Engineer: The target is cytochrome b5 from Flammeovirga, with this sequence: MEKITRSQLSLRNGQDKEEIWVAFEGKVYDMSNSRLWKNGKHYEHWAGQDLTPEMKDAPHTAFVFDKFDPIGELVD

The starting binder is an antibody Fv: VH: EVQLVESGGGLVKPGGSLRLSCAASGFTFSSYWMSWVRQTPEKRLEWVATIRQLGKTKYFPDSVQGRFTISRDNAKNSLYLQMNSLRAEDTAVYYCARDGDYTSPEDTDSWGQGTTVTVSS VL: DIVMTQTPLSLSVTPGQPASISCKSSQSLLDQEGANILNWYLQKPGQSPQLLIYLASKRASGVPDRFSGSGSGTDFTLKISRVEAEDVGVYYCLQDLKVPYTFGGGTKVEIK

Predicted structure:
């Protein structure tokens, strides 16, 4: 599985680069085809980040990534 | 407030070309996907093209693929539609649209007033 | 391509009475998060289309609460609890889930 640094992730926010990547629980996901992540934003959350703390407690996110295959592992 | 103003419509013969422009203001243009949607004389709405923030990813239906090109100039807050090999069925009012954010009620879709393209012998 | 079928084609309503418009899709409009990617638009006479409802049931900013959307999967409904004169126009549904994005054929609402 590809290793993805926080620097690589931070550019893939749908604004600096057109890719829309999100990290959750150590894995990185490509959300570019999700209509709910259009423009790099999902409710109050911005793509290009590790959103583990923010999304564990959000009522709409419990299963957001269950249907996606990760594209890599988040490393530092 | 969001404003979208289309221009460049007109009468053209089949096989001809036109370039439509859309001037945007009242929002951060470079942060949004932009689309063209057309309305036929029969009042059907048809999606024509979408372009992402940096102009690198573009989407088209089969009906215009290869004939139309979408582009944007973020420094000029402008969206363009280059239409080549025009056909009678391309006759429509062409709308410029800012694509909305589905997770923010304040960032709804916004449409311009449209520009009319007539393709006729 | 996802075919969007609207019924009825036209609707004549006494002011103050309810109205209901159906939109059916040839494929499910549920995304990976279980959201229905279905919008409703109103085009008033002489105007461009304006968004009324997104995600099947959420009202866009500034849209009166007499408008409501419901449905899931392939069957969707737009309801107007009390039709007013300003609600006259053509209503369209749109699926924005899969390219090519496709509109319904429209439903004309008139006051009788």
């Amino acid at each position: 599985m590809e290793k993805i640094t926080r620097s690589q992730l931070s550019l893939r926010n749908g604004q600096d680069k057109e890719e829309i990547w999100v990290a959750f629980e150590g894995k990185v996901y490509d959300m570019s085809n999700s209509r709910l992540w259009k423009n790099g934003k999902h409710y109050e959350h911005w793509a290009g980040q590790d959103l583990t703390p923010e999304m564990k407690d959000a009522p709409h996110t419990a299963f957001v990534f269950d249907k996606f295959d990760p594209i890599g592992e988040l490393v530092d | 407030e969001v404003q979208l103003v289309e221009s460049g419509g007109g009468l053209v013969k089949p096989g001809g070309s036109l370039r439509l422009s859309c001037a945007a203001s009242g929002f951060t243009f470079s942060s949004y996907w932009m689309s063209w949607v057309r309305q036929t004389p029969e009042k059907r709405l048809e999606w024509v093209a979408t372009i992402r923030q940096l102009g690198k990813t573009k989407y088209f239906p089969d009906s215009v693929q290869g004939r139309f090109t979408i582009s944007r100039d973020n420094a000029k807050n402008s969206l363009y539609l280059q239409m080549n090999s025009l056909r009678a069925e391309d006759t429509a009012v062409y709308y410029c649209a800012r694509d909305g954010d589905y997770t923010s009620p304040e960032d709804t879709d916004s449409w311009g007033q449209g520009t009319t393209v007539t393709v006729s012998s | 391509d996802i075919v969007m079928t609207q019924t009825p084609l036209s609707l004549s309503v006494t002011p103050g009475q309810p109205a209901s418009i159906s939109c059916k899709s040839s494929q499910s409009l549920l995304d990976q998060e279980g959201a229905n990617i279905l919008n409703w638009y109103l085009q008033k006479p002489g105007q461009s289309p304006q968004l009324l409802i997104y995600l099947a049931s959420k009202r866009a900013s500034g849209v009166p609460d007499r408008f409501s959307g419901s449905g899931s999967g392939t069957d969707f409904t737009l309801k107007i609890s009390r039709v007013e004169a300003e609600d006259v126009g053509v209503y369209y549904c749109l699926q924005d889930l899969k390219v090519p994005y496709t509109f319904g054929g429209g439903t004309k609402v008139e006051i009788k």

Where do they meet?

Analyst: Mostly on the target's loops. With each chain numbered sequentially, not by an antibody scheme, CDR-H2 lies against target Gly14, Lys17 and Glu18. CDR-H3 and the light chain surround target Arg35, Leu36 and Lys38 and reach target His42, Tyr43, Val64 and Phe68. All structures and changes in binding here are predictions, not measurements.

Engineer: What does light-chain I37E do?

Analyst: It is computed to be strongly unfavorable. Light-chain Ile37, in CDR-L1, rests against target Arg35, and with glutamate there the model cannot place the antibody reliably. An acid near arginine looks attractive, but this position may need nonpolar surface against the arginine's long side chain.

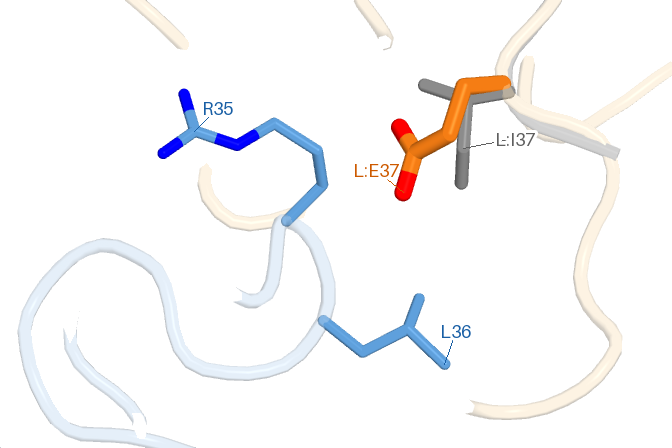
Light-chain I37E is laid onto the earlier design's pose near target Arg35 and Leu36, with the old side chain gray, the new one orange and target residues blue. In every panel, a dashed line is a polar contact in that particular model; some don't hold up in repeat predictions, and the text doesn't count them.

Engineer: And heavy-chain Y102S, in CDR-H3?

Analyst: That is predicted to be neutral, so the parent sequence stays. The tyrosine lies against target Arg35, whereas serine hydrogen-bonds to that residue's backbone and touches target Leu36. Heavy-chain Asp99 loses its salt bridge to target Lys38, and heavy-chain Thr103 its contact with target His42, so gains and losses may cancel.

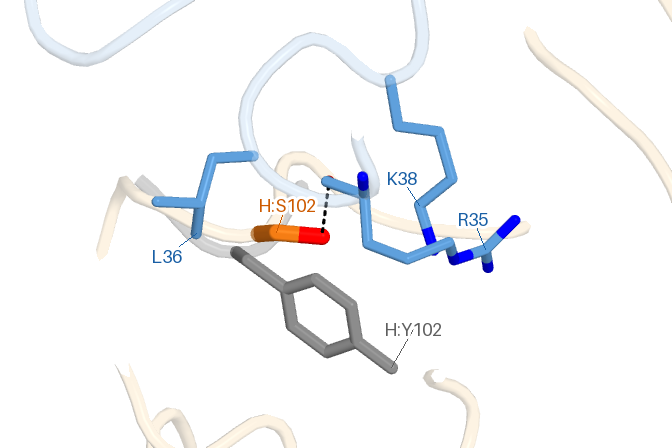
Heavy-chain Y102S is shown with target Arg35, Leu36 and Lys38.

Engineer: What about heavy-chain T103G, next door?

Analyst: Computed binding hardly moves, and the replacement is not kept. Threonine touches target Leu36, His42 and Tyr43 and hydrogen-bonds to the Tyr43 backbone. Glycine gives up the packing but bonds to that backbone through its own. Heavy-chain Tyr102 also gains contact with target Leu36, perhaps compensating.

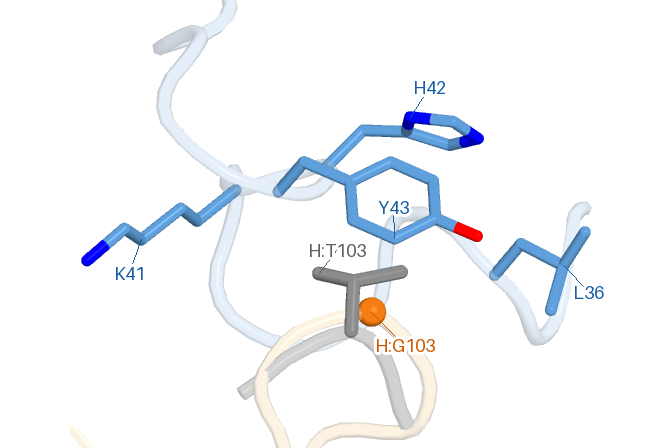
Heavy-chain T103G appears beside target Leu36, Lys41, His42 and Tyr43.

Engineer: How does light-chain I37Q fare?

Analyst: This variant is much less likely to bind, by the model. Where isoleucine leans on target Arg35, glutamine yields no dependable arrangement of the complex. Since glutamine is uncharged, charge alone seems not to explain the glutamate result. Both replace a branched hydrocarbon with a polar side chain, which is the likelier problem.

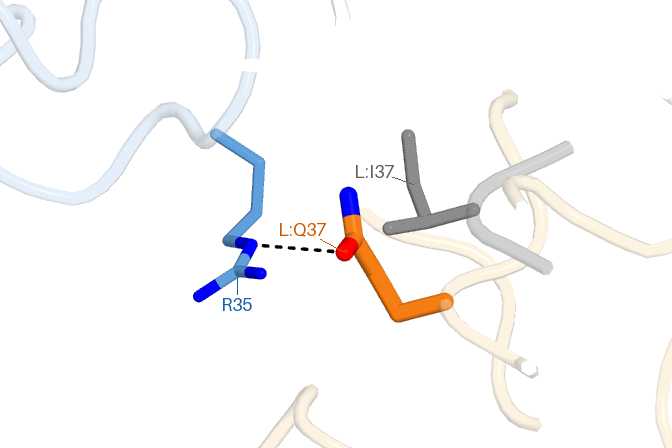
Light-chain I37Q is drawn with target Arg35.

Engineer: What happens with light-chain Q32F, in the same loop?

Analyst: Computed binding goes down. The glutamine sits against target Phe68, so one might expect a second aromatic ring to pair with it. The variant's placement is too uncertain for contacts to explain the result, though a rigid ring may simply fit poorly here.

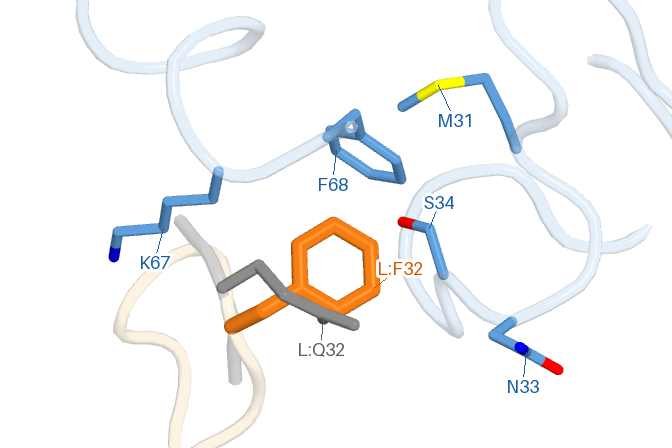
Light-chain Q32F is shown among target Met31, Asn33, Ser34, Lys67 and Phe68.

Engineer: And light-chain V99E, in CDR-L3?

Analyst: It is predicted to be beneficial, and it joins the parent sequence. Neither valine nor glutamate holds a steady target contact in this comparison. Elsewhere, heavy-chain Trp33 gains packing with target Asn39 and heavy-chain Tyr102 with target Leu36, which light-chain Ala35 no longer touches. The contacts give no direct explanation, although extra negative charge may suit a site bearing Arg35 and Lys38.

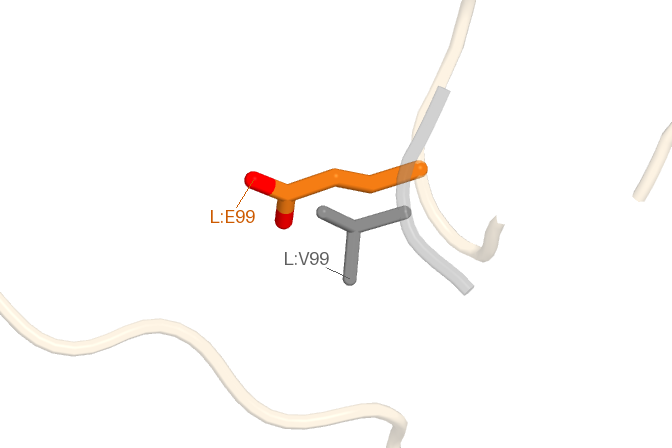
Light-chain V99E is shown with no target residue near enough to draw.

Engineer: On that background, what does heavy-chain Q53N do?

Analyst: Computed binding goes up, so the parent sequence now carries both replacements. In CDR-H2, glutamine and asparagine each hydrogen-bond to the backbone of target Gly14, and with asparagine, heavy-chain Lys56 also settles against target Glu18. The shorter amide may keep the bond while letting the loop sit more snugly.

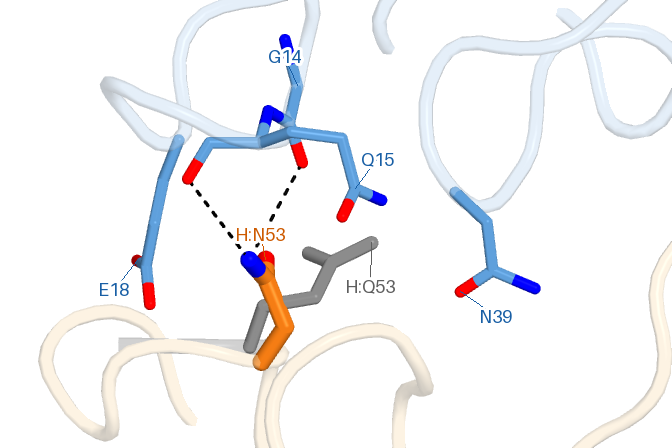
Heavy-chain Q53N appears with target Gly14, Gln15, Glu18 and Asn39.

Engineer: What is predicted for light-chain E33M?

Analyst: It is predicted to destabilize the complex severely. This CDR-L1 glutamate lies against target Leu36, His42 and Val64 and hydrogen-bonds to the histidine. Methionine touches the same residues without the hydrogen bond. That suggests the carboxylate's polar interaction matters, and that filling the space with a similar-sized side chain is not enough.

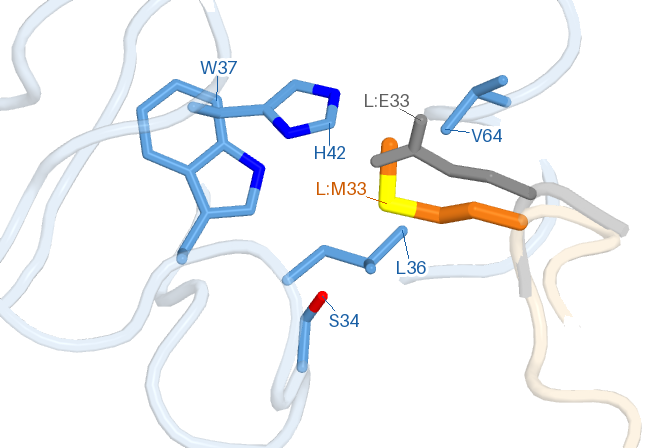
Light-chain E33M is drawn among target Ser34, Leu36, Trp37, His42 and Val64.

Engineer: How about heavy-chain S31G, in CDR-H1?

Analyst: The variant is about as likely to bind as the parent sequence, by the model, and serine stays. Serine hydrogen-bonds to target Gln15 through both backbone and side chain. Glycine retains the backbone bond, so the hydroxyl appears to add little.

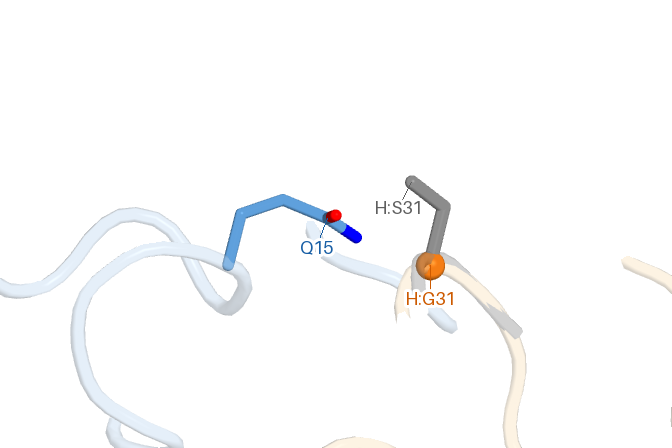
Heavy-chain S31G is shown beside target Gln15.

Engineer: And light-chain L97T?

Analyst: It is predicted to be neutral and is not carried forward. Leucine and threonine alike only graze target Arg35 from CDR-L3, which fits a peripheral role. Light-chain Ile37 also loses its contact with that arginine at no evident cost, so the isoleucine may matter for more than that contact, perhaps by supporting its own loop.

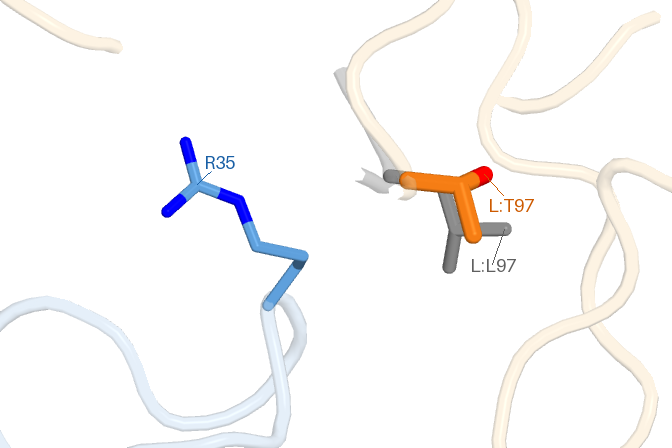
Light-chain L97T appears next to target Arg35.

Engineer: What does heavy-chain N53E give?

Analyst: Computed binding goes down sharply, and asparagine remains. The asparagine's hydrogen bond to the target Gly14 backbone gives way to one between glutamate and target Gln15, and the new carboxylate comes close to target Glu18. Repulsion is a plausible cause. Glutamate's side chain also cannot donate a hydrogen bond to a backbone carbonyl, as glutamine and asparagine can.

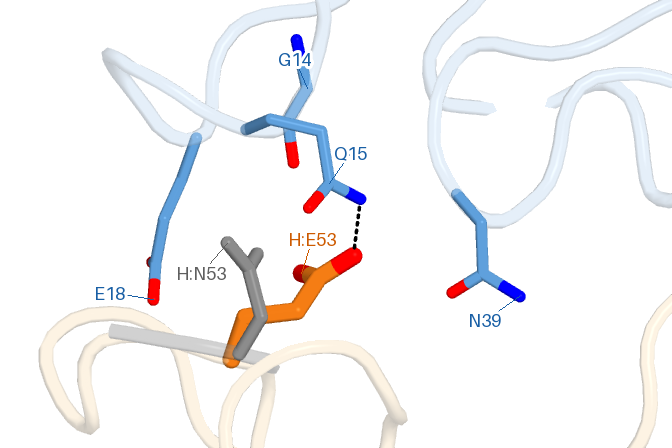
Heavy-chain N53E is drawn with target Gly14, Gln15, Glu18 and Asn39.

Engineer: And its neighbor, heavy-chain L54N?

Analyst: That is computed to be highly unfavorable. Leucine lies along target Lys17 and Glu18, with its backbone hydrogen-bonded to Glu18, while asparagine makes only a glancing contact with that glutamate. Target Glu18 also loses packing from heavy-chain Arg52 and a backbone bond from heavy-chain Gly55, and the heavy-chain Ser31 side chain releases target Gln15. The replacement seems to unsettle the surrounding network.

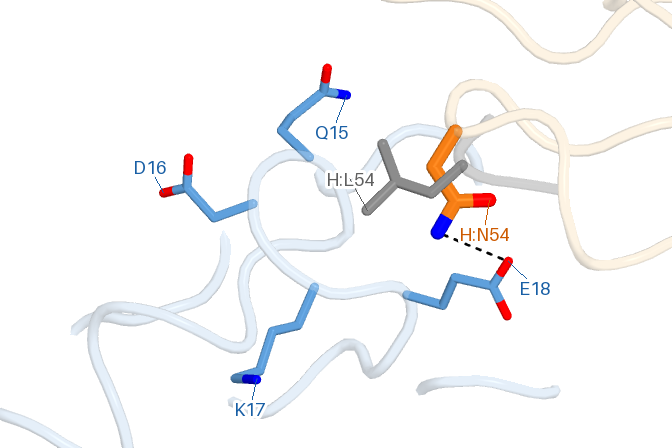
Heavy-chain L54N is shown with target Gln15, Asp16, Lys17 and Glu18.

Engineer: How does heavy-chain T103F compare?

Analyst: Computed binding is essentially unchanged, so threonine stays. In the current parent sequence it touches target Lys41, His42 and Tyr43. Phenylalanine keeps these and adds target Leu36, while heavy-chain Asp101 meets target Lys41. With glycine also tolerated earlier, side-chain size seems to matter little here, and added contact need not improve predicted binding.

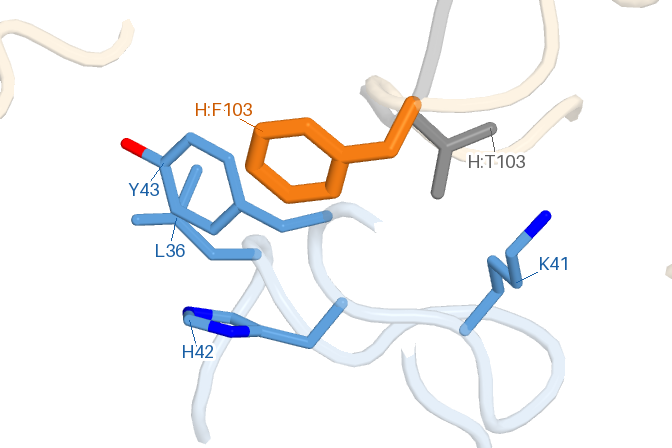
Heavy-chain T103F appears among target Leu36, Lys41, His42 and Tyr43.

Engineer: What about heavy-chain L54G?

Analyst: It is predicted to be deleterious, though less so than asparagine. Glycine preserves the backbone hydrogen bond to target Glu18 but lacks leucine's packing against target Lys17 and Glu18. Together, the variants suggest that covering the hydrocarbon stems of those charged residues helps, and that disturbing the backbone bonds as well costs more.

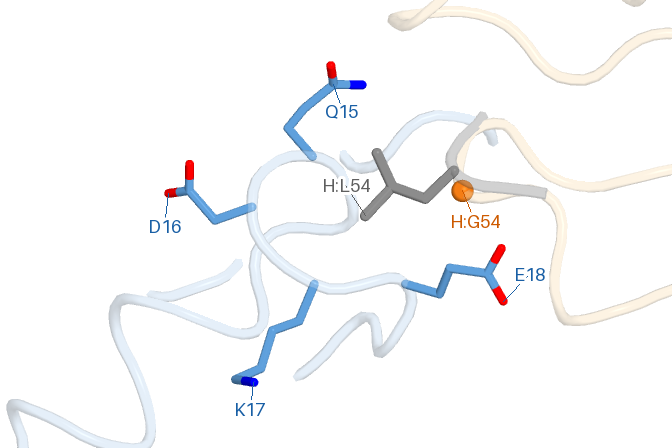
Heavy-chain L54G is drawn beside target Gln15, Asp16, Lys17 and Glu18.

Engineer: And heavy-chain Y32S, in CDR-H1?

Analyst: It is predicted neither to stabilize nor to destabilize the complex appreciably, and is not kept. Tyrosine and serine both just brush target Asn39, so the ring appears to contribute little. Heavy-chain Trp33 gains a hydrogen bond to that asparagine without a clear effect.

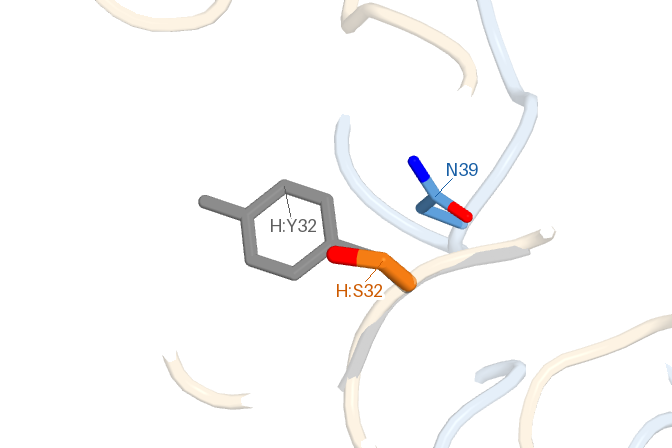
Heavy-chain Y32S is shown near target Asn39.

Engineer: What does light-chain Y101R do?

Analyst: It is predicted to stabilize the complex and enters the parent sequence. Its own contacts do not explain why: the CDR-L3 tyrosine touches and hydrogen-bonds to target Arg35, whereas arginine puts positive charge near target Arg35 and Lys38. The benefit may be indirect. Heavy-chain Arg52 trades a hydrogen bond to the target Glu18 backbone for bonds to target Asn33 and the target Ser32 backbone, although it too approaches Arg35.

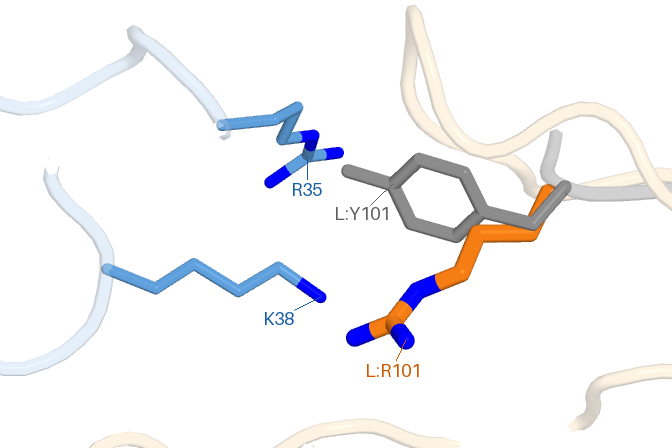
Light-chain Y101R appears with target Arg35 and Lys38.

Engineer: From there, how does light-chain D96G fare?

Analyst: The variant is far less likely to bind, by the model. This CDR-L3 aspartate forms salt bridges with target Arg35 and Lys38, and glycine retains only the backbone hydrogen bond to Arg35. Heavy-chain Thr103 also parts from target His42, and light-chain Leu55 from target Leu36. The aspartate probably offsets the clustered positive charge, which now includes light-chain Arg101.

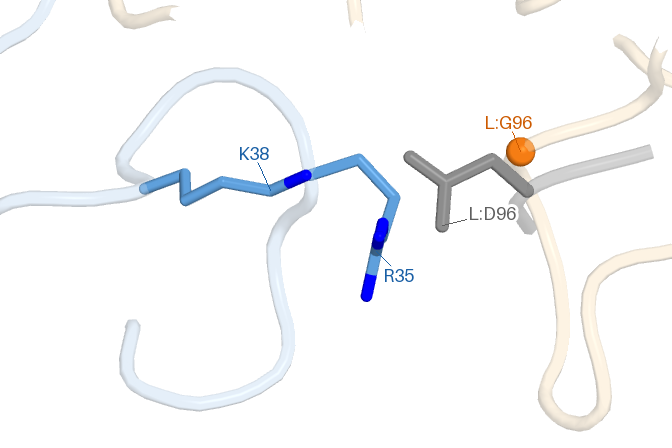
Light-chain D96G is drawn beside target Arg35 and Lys38.

Engineer: And heavy-chain R52N?

Analyst: It is computed to be unfavorable. Arginine rests against target Glu18 and reaches target Asn33 and the target Ser32 backbone, while asparagine only hydrogen-bonds to Glu18. Backbone bonds from heavy-chain Leu54 and Gly55 to target Glu18, and from heavy-chain Trp33 to target Asn39, disappear too. Arginine's reach seems to outweigh any repulsion from nearby target Arg35.

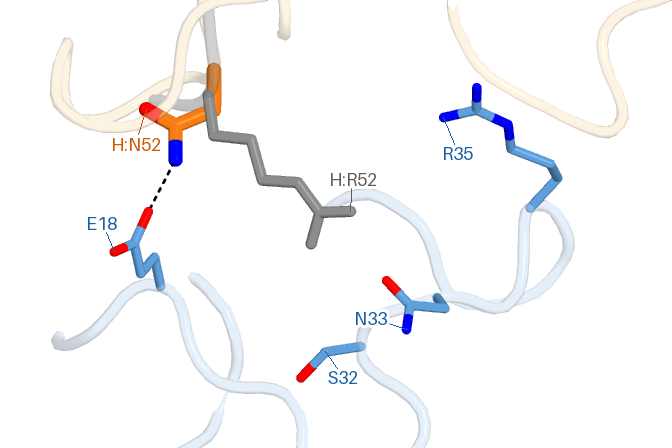
Heavy-chain R52N is shown with target Glu18, Ser32, Asn33 and Arg35.

Engineer: Which design comes out best overall?

Analyst: The one combining heavy-chain Q53N with light-chain V99E/Y101R: VH: EVQLVESGGGLVKPGGSLRLSCAASGFTFSSYWMSWVRQTPEKRLEWVATIRNLGKTKYFPDSVQGRFTISRDNAKNSLYLQMNSLRAEDTAVYYCARDGDYTSPEDTDSWGQGTTVTVSS VL: DIVMTQTPLSLSVTPGQPASISCKSSQSLLDQEGANILNWYLQKPGQSPQLLIYLASKRASGVPDRFSGSGSGTDFTLKISRVEAEDVGVYYCLQDLKEPRTFGGGTKVEIK

Its computed binding is far better than the starting design's, and its interface is modelled with confidence. In this complex, light-chain Glu99 lies against target Arg35 and forms a salt bridge with it, a contact absent when that replacement first appears.

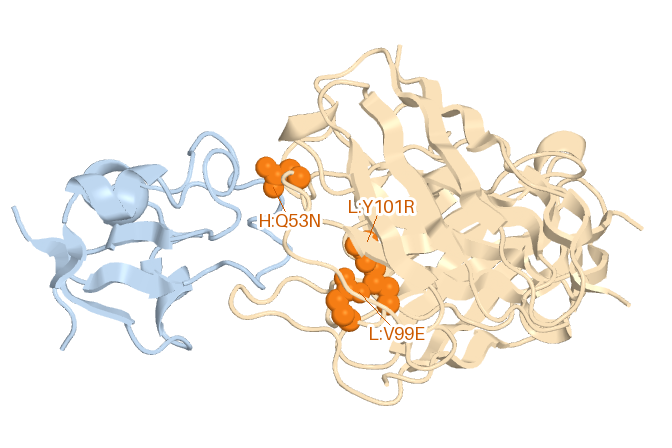
The whole final complex is shown with the target pale blue, the binder pale orange and the side chains that differ from the start as orange spheres.

Engineer: So what does this target want from a binder?

Analyst: Around target Arg35 and Lys38, the predictions favor acidic side chains, light-chain Asp96 and Glu99, with nonpolar isoleucine at light-chain 37. With those acids present, they prefer arginine to tyrosine at light-chain 101, for uncertain reasons. At target His42 they favor a hydrogen-bonding partner, light-chain Glu33, and beside target Phe68 they prefer light-chain Gln32 to phenylalanine.

Around target Gly14, Lys17 and Glu18, they favor a CDR-H2 whose backbone holds the glutamate, supported by a long hydrogen-bond donor at heavy-chain 52, a short amide at 53 and hydrophobic leucine at 54. Heavy-chain 31, 32, 102 and 103 and light-chain 97 tolerate the replacements tried, with no predicted gain.

The predictions argue against an acid at heavy-chain 53 next to target Glu18, polar replacements for light-chain Ile37 or heavy-chain Leu54, shortening heavy-chain Arg52 or Leu54, and removing the carboxylate from light-chain Glu33 or Asp96.